Student: Which surface of the target does this binder cover?

Tutor: A mostly helical face of UPF0178 protein Helmi_09130 from Heliobacterium modesticaldum, where a nonpolar patch lies among charged side chains. The 71-residue minibinder lays two helices across it. No binder here has been made or tested, and all structures and outcomes are computed.

Student: The target sequence is: MKLLIDADACPREVLRTSLELGRRFQVPVWTVASFNHVIASDRHVVVGGAAQETDIKVMNLAEPGDVAVTQDFGLAAMLIGKGVRCLGPSGRLYDAERIDLLLEERELKARFRRGGGRTKGPKKRTAEEDRRFAGALETLLREWNG

The starting binder is: DPGETPEERARRRRQEVGERITRPQLDTFLALHRAAAATGSDEIRDELIRAMLVVSLAYKSLERALDADAQ

Here is the predicted structure of the unmutated complex.
């Protein structure tokens, strides 16, 4: 069992917390990135240039019982199908029903933007989100050890 | 439309193509996801997830193309 990180879309604080809690609970942390970051995880996998290659590699490395961190709702849906628990950078644990709603919302926003509408850019990350993520991940890792 | 600028026409066409392409791919992905959740067969589930991956990769490629064309 391992913690699998989609590092392409991972905020720096989420990565730091994941590495620290992985060490604390003695859970291997594997990171996957499309690009040139040096990450001191237990296994760092670099794929070629496109985020699509990250998705393929994450799916190939994932095994039932793993925990994954990603903010990509499509990747999360597929990982859940493989028996992987998926945690978002906000501390949200994804489930199959919620994933459907999130993908619908994303499509509606994309359609609105293509029609000339404006959507808000990404919200600035807050200390509260960092705390929620850390608490959620700690709970998942404690369940494994406990 | 004689009153429509070339830029306005291009935007309208991109919106029309986008909707015709991205909606069916999302619908397909969600149908595969629901089927994968409903089957009791590990073999069938694995194949449905492989199909989801293919659809997801195509969707992302098309999203990027639509966004680049809007620049």
């Amino acid at each position: 069992m391992k913690l699998l990180i989609d590092a392409d879309a991972c905020p720096r604080e989420v990565l730091r917390t994941s590495l620290e809690l992985g060490r604390r609970f003695q859970v291997p942390v594997w990171t996957v990135a499309s690009f040139n970051h040096v990450i001191a995880s237990d296994r760092h996998v670099v794929v070629g240039g496109a985020a699509q290659e990250t998705d393929i590699k994450v799916m190939n490395l994932a095994e039932p019982g793993d925990v994954a961190v990603t903010q990509d709702f499509g990747l999360a849906a597929m990982l859940i199908g493989k028996g992987v628990r998926c945690l978002g950078p906000s501390g949200r644990l994804y489930d199959a029903e919620r994933i459907d709603l999130l993908l619908e919302e994303r499509e509606l926003k994309a359609r609105f933007r293509r029609g000339g509408g404006r959507t808000k850019g990404p919200k600035k990350r807050t200390a509260e989100e960092d705390r929620r993520f850390a608490g959620a991940l700690e709970t998942l890792l404690r369940e494994w050890n406990g | 439309d004689p009153g429509e600028t070339p830029e306005e026409r291009a935007r309208r066409r991109r919106q029309e193509v986008g909707e015709r392409i991205t909606r069916p791919q999302l619908d397909t992905f969600l149908a595969l996801h629901r089927a994968a959740a409903a089957t009791g067969s590990d073999e069938i589930r694995d194949e449905l997830i492989r199909a989801m991956l293919v659809v997801s990769l195509a969707y992302k490629s098309l999203e990027r193309a639509l966004d680049a064309d809007a620049q």

The first trial is p.Arg34Tyr + p.Leu53Arg + p.Tyr59Asn + p.Arg64Gln. Binder Arg34 forms a salt bridge with target Asp100, Leu53 rests on target Met78, Tyr59 hydrogen-bonds to target Glu107, and Arg64 grazes target Gln52. What is the impact on binding?

Tutor: Predicted strength falls sharply, so the parent, meaning the best design so far, stays. The variant cannot be placed reliably. Putting a charge against target Met78 may be costly, but four simultaneous edits leave the cause open.

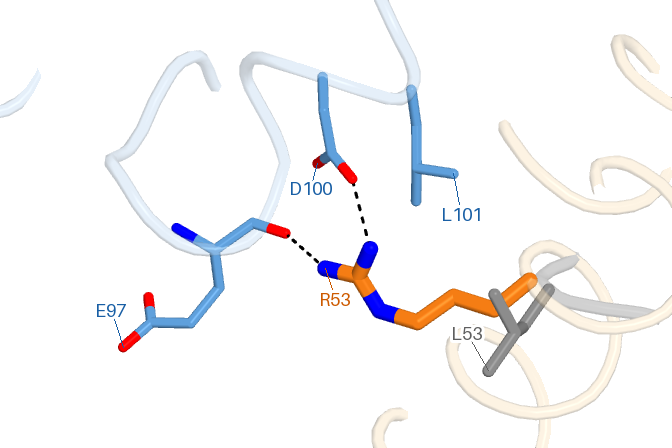
Binder p.Leu53Arg with the old binder overlaid on the new pose, showing the old side chain in gray, the new in orange, and target Glu97, Asp100 and Leu101 in blue. In every panel, a dashed line is a polar contact in that particular model; the discussion ignores those that don't recur across predictions.

Student: Binder Ile49, on helix 2, touches target Gly81 and Lys82, while Tyr59 bonds to target Glu107. Is binding worse after p.Ile49Leu + p.Tyr59His?

Tutor: No, it is predicted to be better, and this becomes the parent. His59 keeps the hydrogen bond, and Leu49 also reaches target Met78. Leucine branches farther from the backbone and may fit this patch better, though neither edit is isolated.

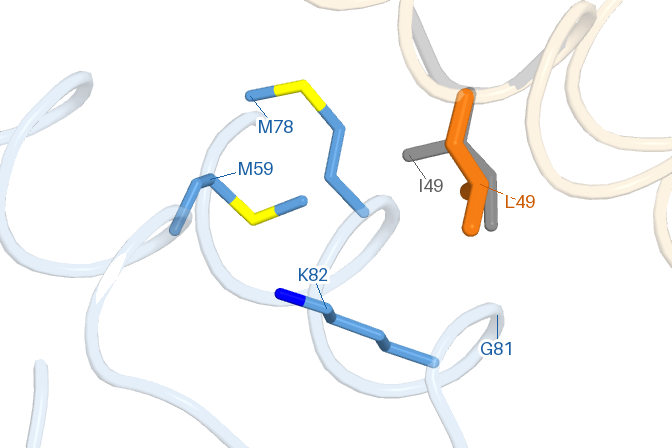
Binder p.Ile49Leu with target Met59, Met78, Gly81 and Lys82.

Student: Binder Arg13 and Ala36 have no lasting contacts, Glu19 meets target Arg111 and Arg114, and Ser56 touches target Met78. Is p.Arg13Glu + p.Glu19Asn + p.Ala36Val + p.Ser56His stronger or weaker than the parent?

Tutor: Stronger in the prediction, and all four edits carry forward. Val36 reaches target Gly81, and His56 lies against target Gly74 and Met78 while hydrogen-bonding to Asp55. Asn19 gives up a salt bridge to target Arg114, and Glu13 remains uninvolved. Fuller coverage of the patch may explain the gain.

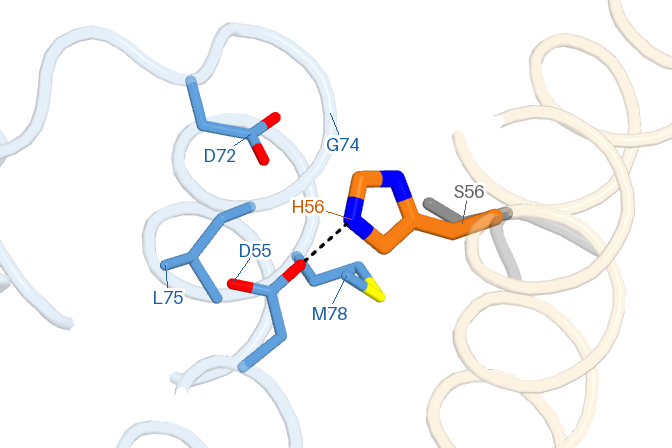
Binder p.Ser56His with target Asp55, Gly74 and Met78.

Student: Given those contacts of His56, what does p.His56Asn do to binding?

Tutor: Predicted strength is essentially unaffected, and the parent stays. Asn56 still touches target Gly74 and Met78 but loses the bond to Asp55, suggesting that this bond is dispensable.

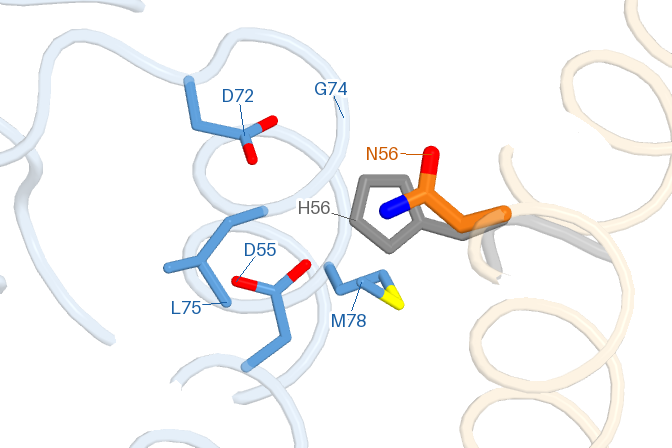
Binder p.His56Asn beside target Asp55, Gly74 and Met78.

Student: Binder Thr22 hydrogen-bonds to target Glu107, and His33 meets target Ala77, Ala96 and Asp100. Val54 has no regular partner, and Glu63 pairs with target Arg114 near Glu107. Does p.Thr22Arg + p.His33Ala + p.Val54Pro + p.Glu63Ser bind worse?

Tutor: No, modelled binding is about the same, so the parent remains. Arg22 pairs with target Glu107 but approaches the positive Arg114, to which binder Ser63 hydrogen-bonds. Ala33 and Pro54 make no persistent contact. Gains and losses could be cancelling.

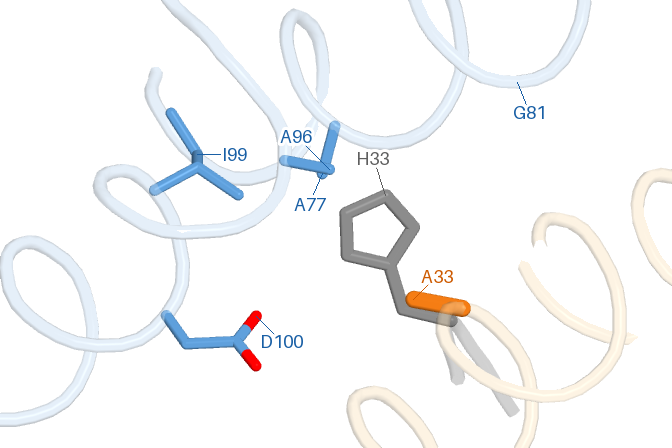
Binder p.His33Ala with target Ala77, Ala96 and Asp100.

Student: Binder Arg23 forms a salt bridge with target Glu104, as Lys60 does with target Asp55 and Asp72. Arg45 brushes target Gly81, and Leu66 leans on target Arg114. Is p.Arg23Val + p.Arg45Ser + p.Lys60Asn + p.Leu66Gln stronger or weaker?

Tutor: Far weaker by prediction, and it is set aside. No dependable pose emerges. Removing positive partners for two acidic sites is a plausible cause, though no single edit can be blamed.

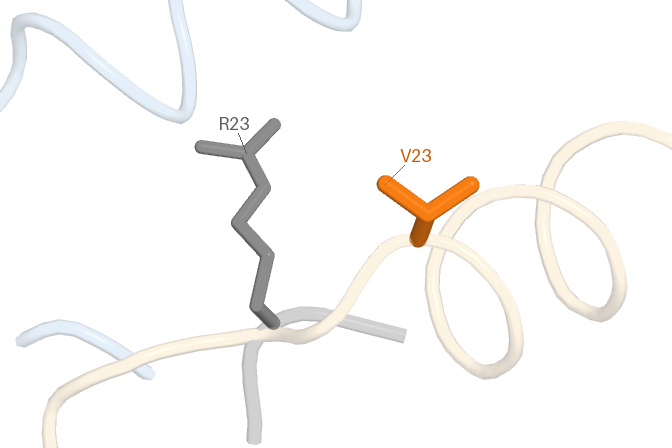
Binder p.Arg23Val with the old binder overlaid on the new pose and no target residue near enough to draw.

Student: Binder Val36 touches target Gly81, and Leu49 covers target Met78, Gly81 and Lys82. How does p.Val36Tyr + p.Leu49Asp affect binding?

Tutor: Computed strength drops steeply, and the parent stays. The new contacts are uncertain. Burying aspartate on a nonpolar patch would strip water from its charge, and tyrosine may be too bulky.

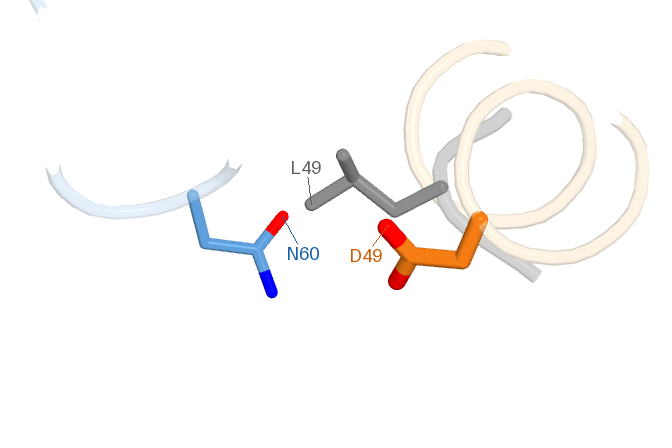
Binder p.Leu49Asp with target Asn60, the old binder overlaid on the new pose.

Student: Binder Glu63 has a salt bridge and a backbone hydrogen bond with target Arg114, and sits near target Glu107. Is binding worse after p.Glu63Ser alone?

Tutor: No, it is predicted to be slightly better, making this the parent. Ser63 keeps the backbone bond, and binder Ala70 now touches target Arg114. Relief from repulsion by target Glu107 may just outweigh the lost salt bridge.

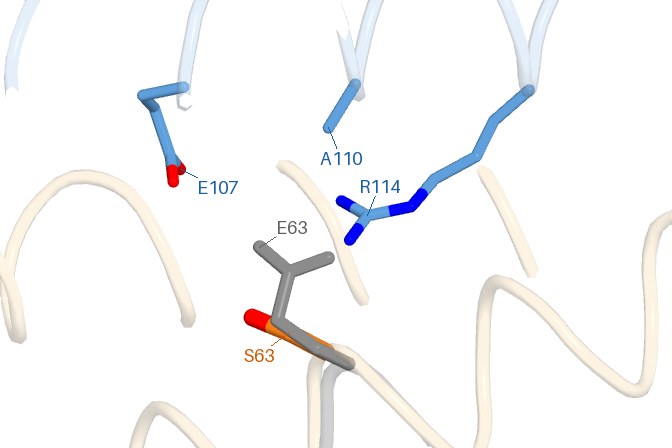
Binder p.Glu63Ser with target Glu107, Ala110 and Arg114.

Student: On helix 1, binder Leu30 lies against target Asp100 and Glu104. Does p.Leu30Asn give a stronger binder or a weaker one?

Tutor: A much weaker one in the prediction, so leucine stays. Asn30 touches only target Asp100. Even acidic side chains have nonpolar carbon stems, which leucine probably covers better than a polar amide can.

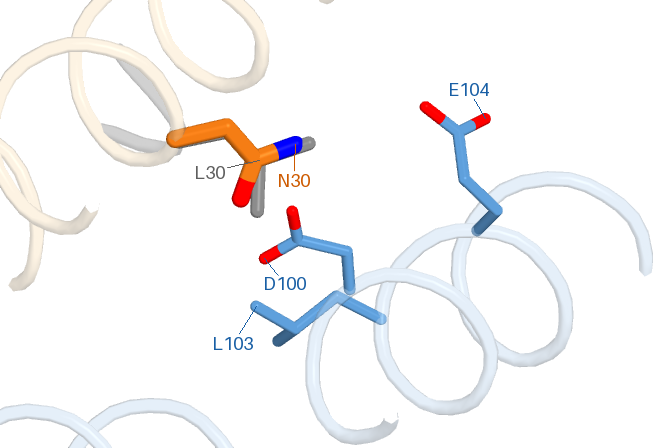
Binder p.Leu30Asn with target Asp100, Leu103 and Glu104.

Student: Binder Leu26 touches target Leu103 and Glu107, Leu30 covers those stems, and Val36 and Leu49 meet around target Gly81. What is the effect of p.Leu26Met + p.Leu30Lys + p.Val36His + p.Leu49Tyr?

Tutor: Predicted binding weakens greatly, and none is kept. Met26 and His36 retain their partners, Lys30 forms a salt bridge with target Glu104, and Tyr49 meets target Met59, Met78 and Lys82. These contacts do not readily explain so large a drop, although losing Leu30 is again a suspect.

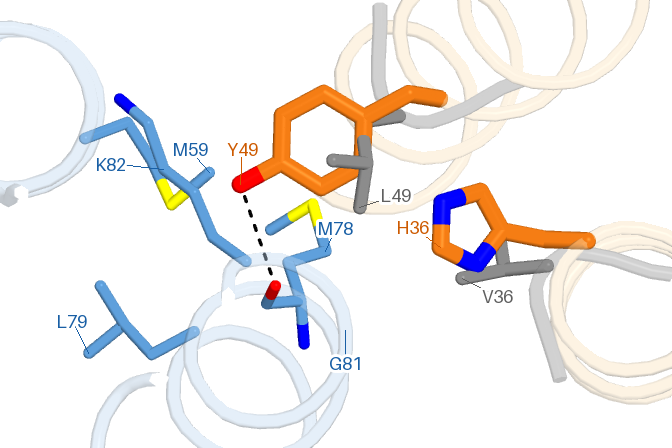
Binder p.Leu49Tyr + p.Val36His with target Met59, Met78, Gly81 and Lys82.

Student: Binder Met52 rests on target Met78. Does p.Met52Leu make binding worse?

Tutor: No, it is expected to be about the same, and the parent stays. Leu52 touches the same methionine, so either nonpolar side chain seems adequate.

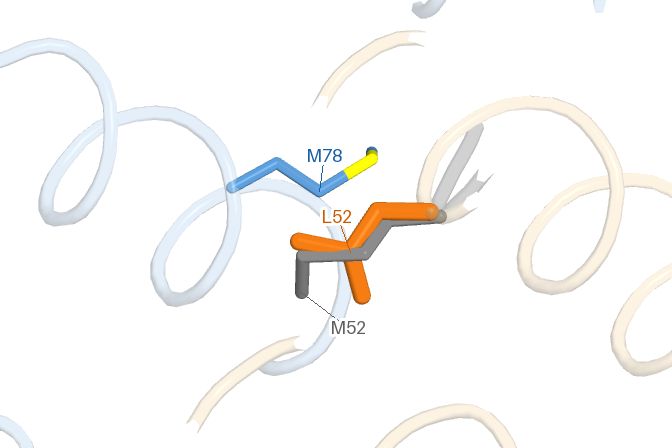
Binder p.Met52Leu beside target Met78.

Student: Binder His33 touches target Ala77 and Ala96, and hydrogen-bonds to target Asp100 and the Ala77 backbone. Is p.His33Met stronger or weaker?

Tutor: Neither; predicted binding is comparable, and histidine stays. Met33 settles against target Ile99 and Asp100. Either this packing replaces the hydrogen bonds, or the position contributes little.

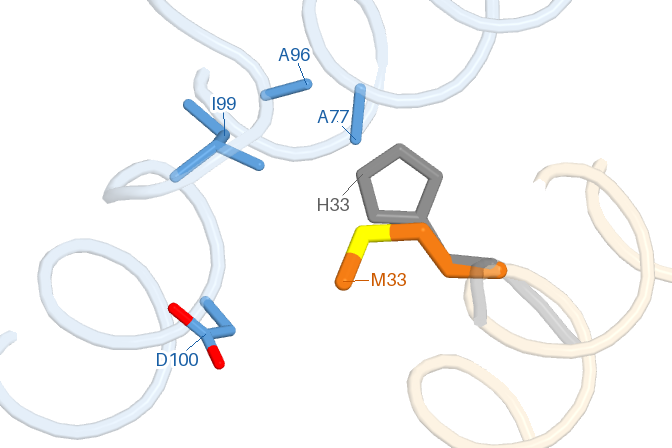
Binder p.His33Met with target Ala77, Ala96, Ile99 and Asp100.

Student: Binder Thr22 hydrogen-bonds to target Glu107. What impact does p.Thr22Arg have alone?

Tutor: Modelled strength decreases, so threonine stays. Arg22 gains a salt bridge with target Glu107 but sits near target Arg114, and binder Leu26 loses touch with target Leu103. Repulsion and disturbed packing probably outweigh the bridge. In the earlier combination, Ser63 may have helped mask this cost.

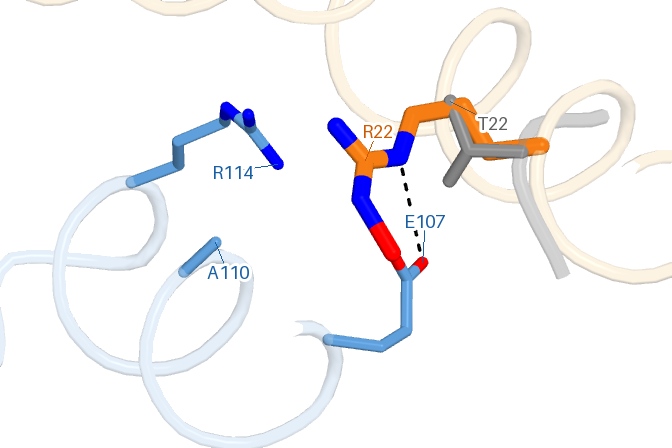
Binder p.Thr22Arg with target Glu107, Ala110 and Arg114.

Student: Returning to binder His33 and its contacts with target Ala77, Ala96 and Asp100, is binding worse after p.His33Ala alone?

Tutor: No, it is computed to be about the same, and the parent is unchanged. Ala33 holds none of those contacts, which suggests that this position adds little despite looking well connected.

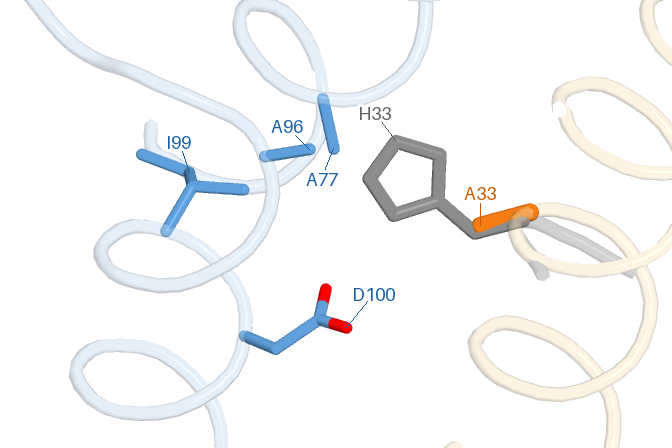
Binder p.His33Ala beside target Ala77, Ala96, Ile99 and Asp100.

Student: Binder Leu30 and His33 both meet target Asp100, Leu49 reaches target Met78, and His59 bonds to target Glu107. Which describes p.Leu30Lys + p.His33Met + p.Leu49Ile + p.His59Lys, stronger or weaker?

Tutor: Weaker, as modelled, so the parent remains. Lys30 forms salt bridges with target Asp100 and Glu104, and Lys59 with target Glu107. Met33 makes only glancing contact, and Ile49 misses target Met78. The added charge pairs apparently cannot replace the two leucines' packing, though the edits' effects cannot be separated.

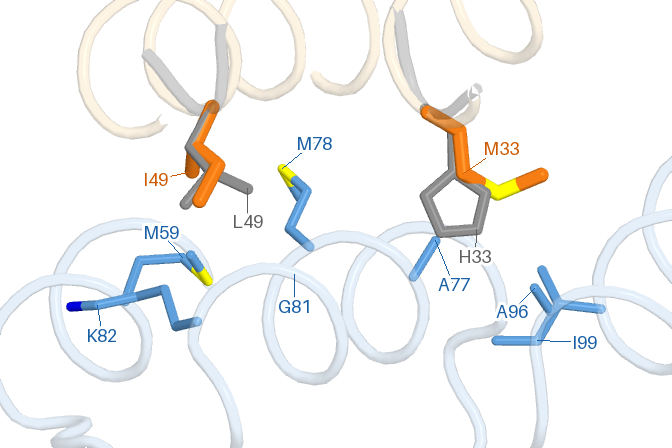
Binder p.His33Met + p.Leu49Ile with target Ala77, Met78, Gly81, Lys82 and Ala96.

Student: Binder Leu49 and His56 both touch target Met78, and His56 also meets target Gly74 and Asp55. How does p.Leu49Ile + p.His56Tyr change binding?

Tutor: Predicted strength decreases, and neither edit is kept. Tyr56 hydrogen-bonds to target Asp72 instead of Asp55, Ile49 again misses target Met78, and binder Val36 leaves target Gly81. The isoleucine, the larger ring or both may loosen the fit.

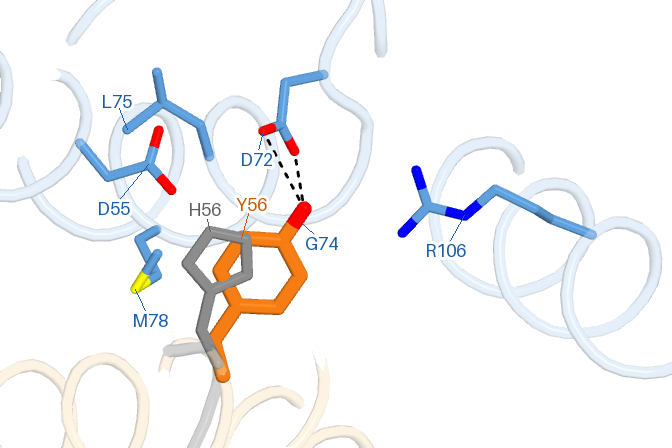
Binder p.His56Tyr with target Asp55, Asp72, Gly74 and Met78.

Student: Which design is best overall?

Tutor: The one carrying p.Arg13Glu + p.Glu19Asn + p.Ala36Val + p.Ile49Leu + p.Ser56His + p.Tyr59His + p.Glu63Ser. It is predicted to bind far better than the start, with a confidently modelled interface.

Its sequence is: DPGETPEERARRERQEVGNRITRPQLDTFLALHRAVAATGSDEIRDELLRAMLVVHLAHKSLSRALDADAQ

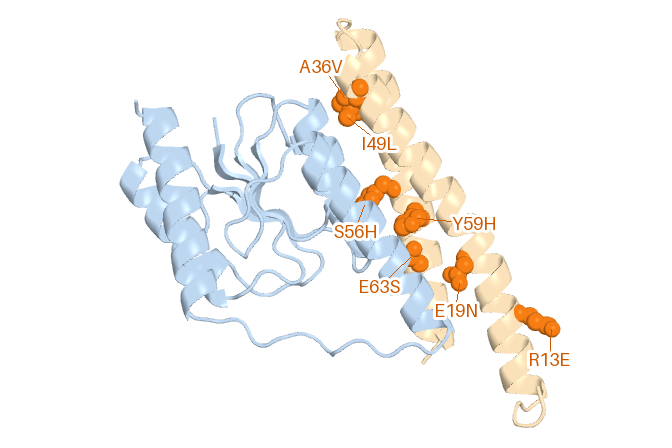
The whole final complex, with the target pale blue, the binder pale orange and side chains that differ from the start as orange spheres.

Student: What does this target want from a binder?

Tutor: The predictions favor nonpolar packing bordered by well-placed polar groups. The clearest case is binder Leu30, lying across target Asp100 and Glu104. The best design also covers the patch around target Met78, Gly81 and Leu103 with binder Leu26, Phe29, Val36, Leu49, Met52 and Leu53, although their individual worth is less certain. Binder position 52 also accepts leucine, 56 takes histidine or asparagine, and 33 tolerates histidine, methionine or alanine.

Near target Glu107 and Arg114, where opposite charges sit together, the predictions favor small, neutral polar residues such as binder Thr22 and Ser63. Binder Arg23 and Lys60 pair with acidic sites and seem worth keeping, on the evidence of one combined trial. The predictions argue against asparagine at binder position 30 and arginine at 22 and, less directly, against charges at 30, 49 or 53. They give no support to trading a well-packed leucine for a salt bridge.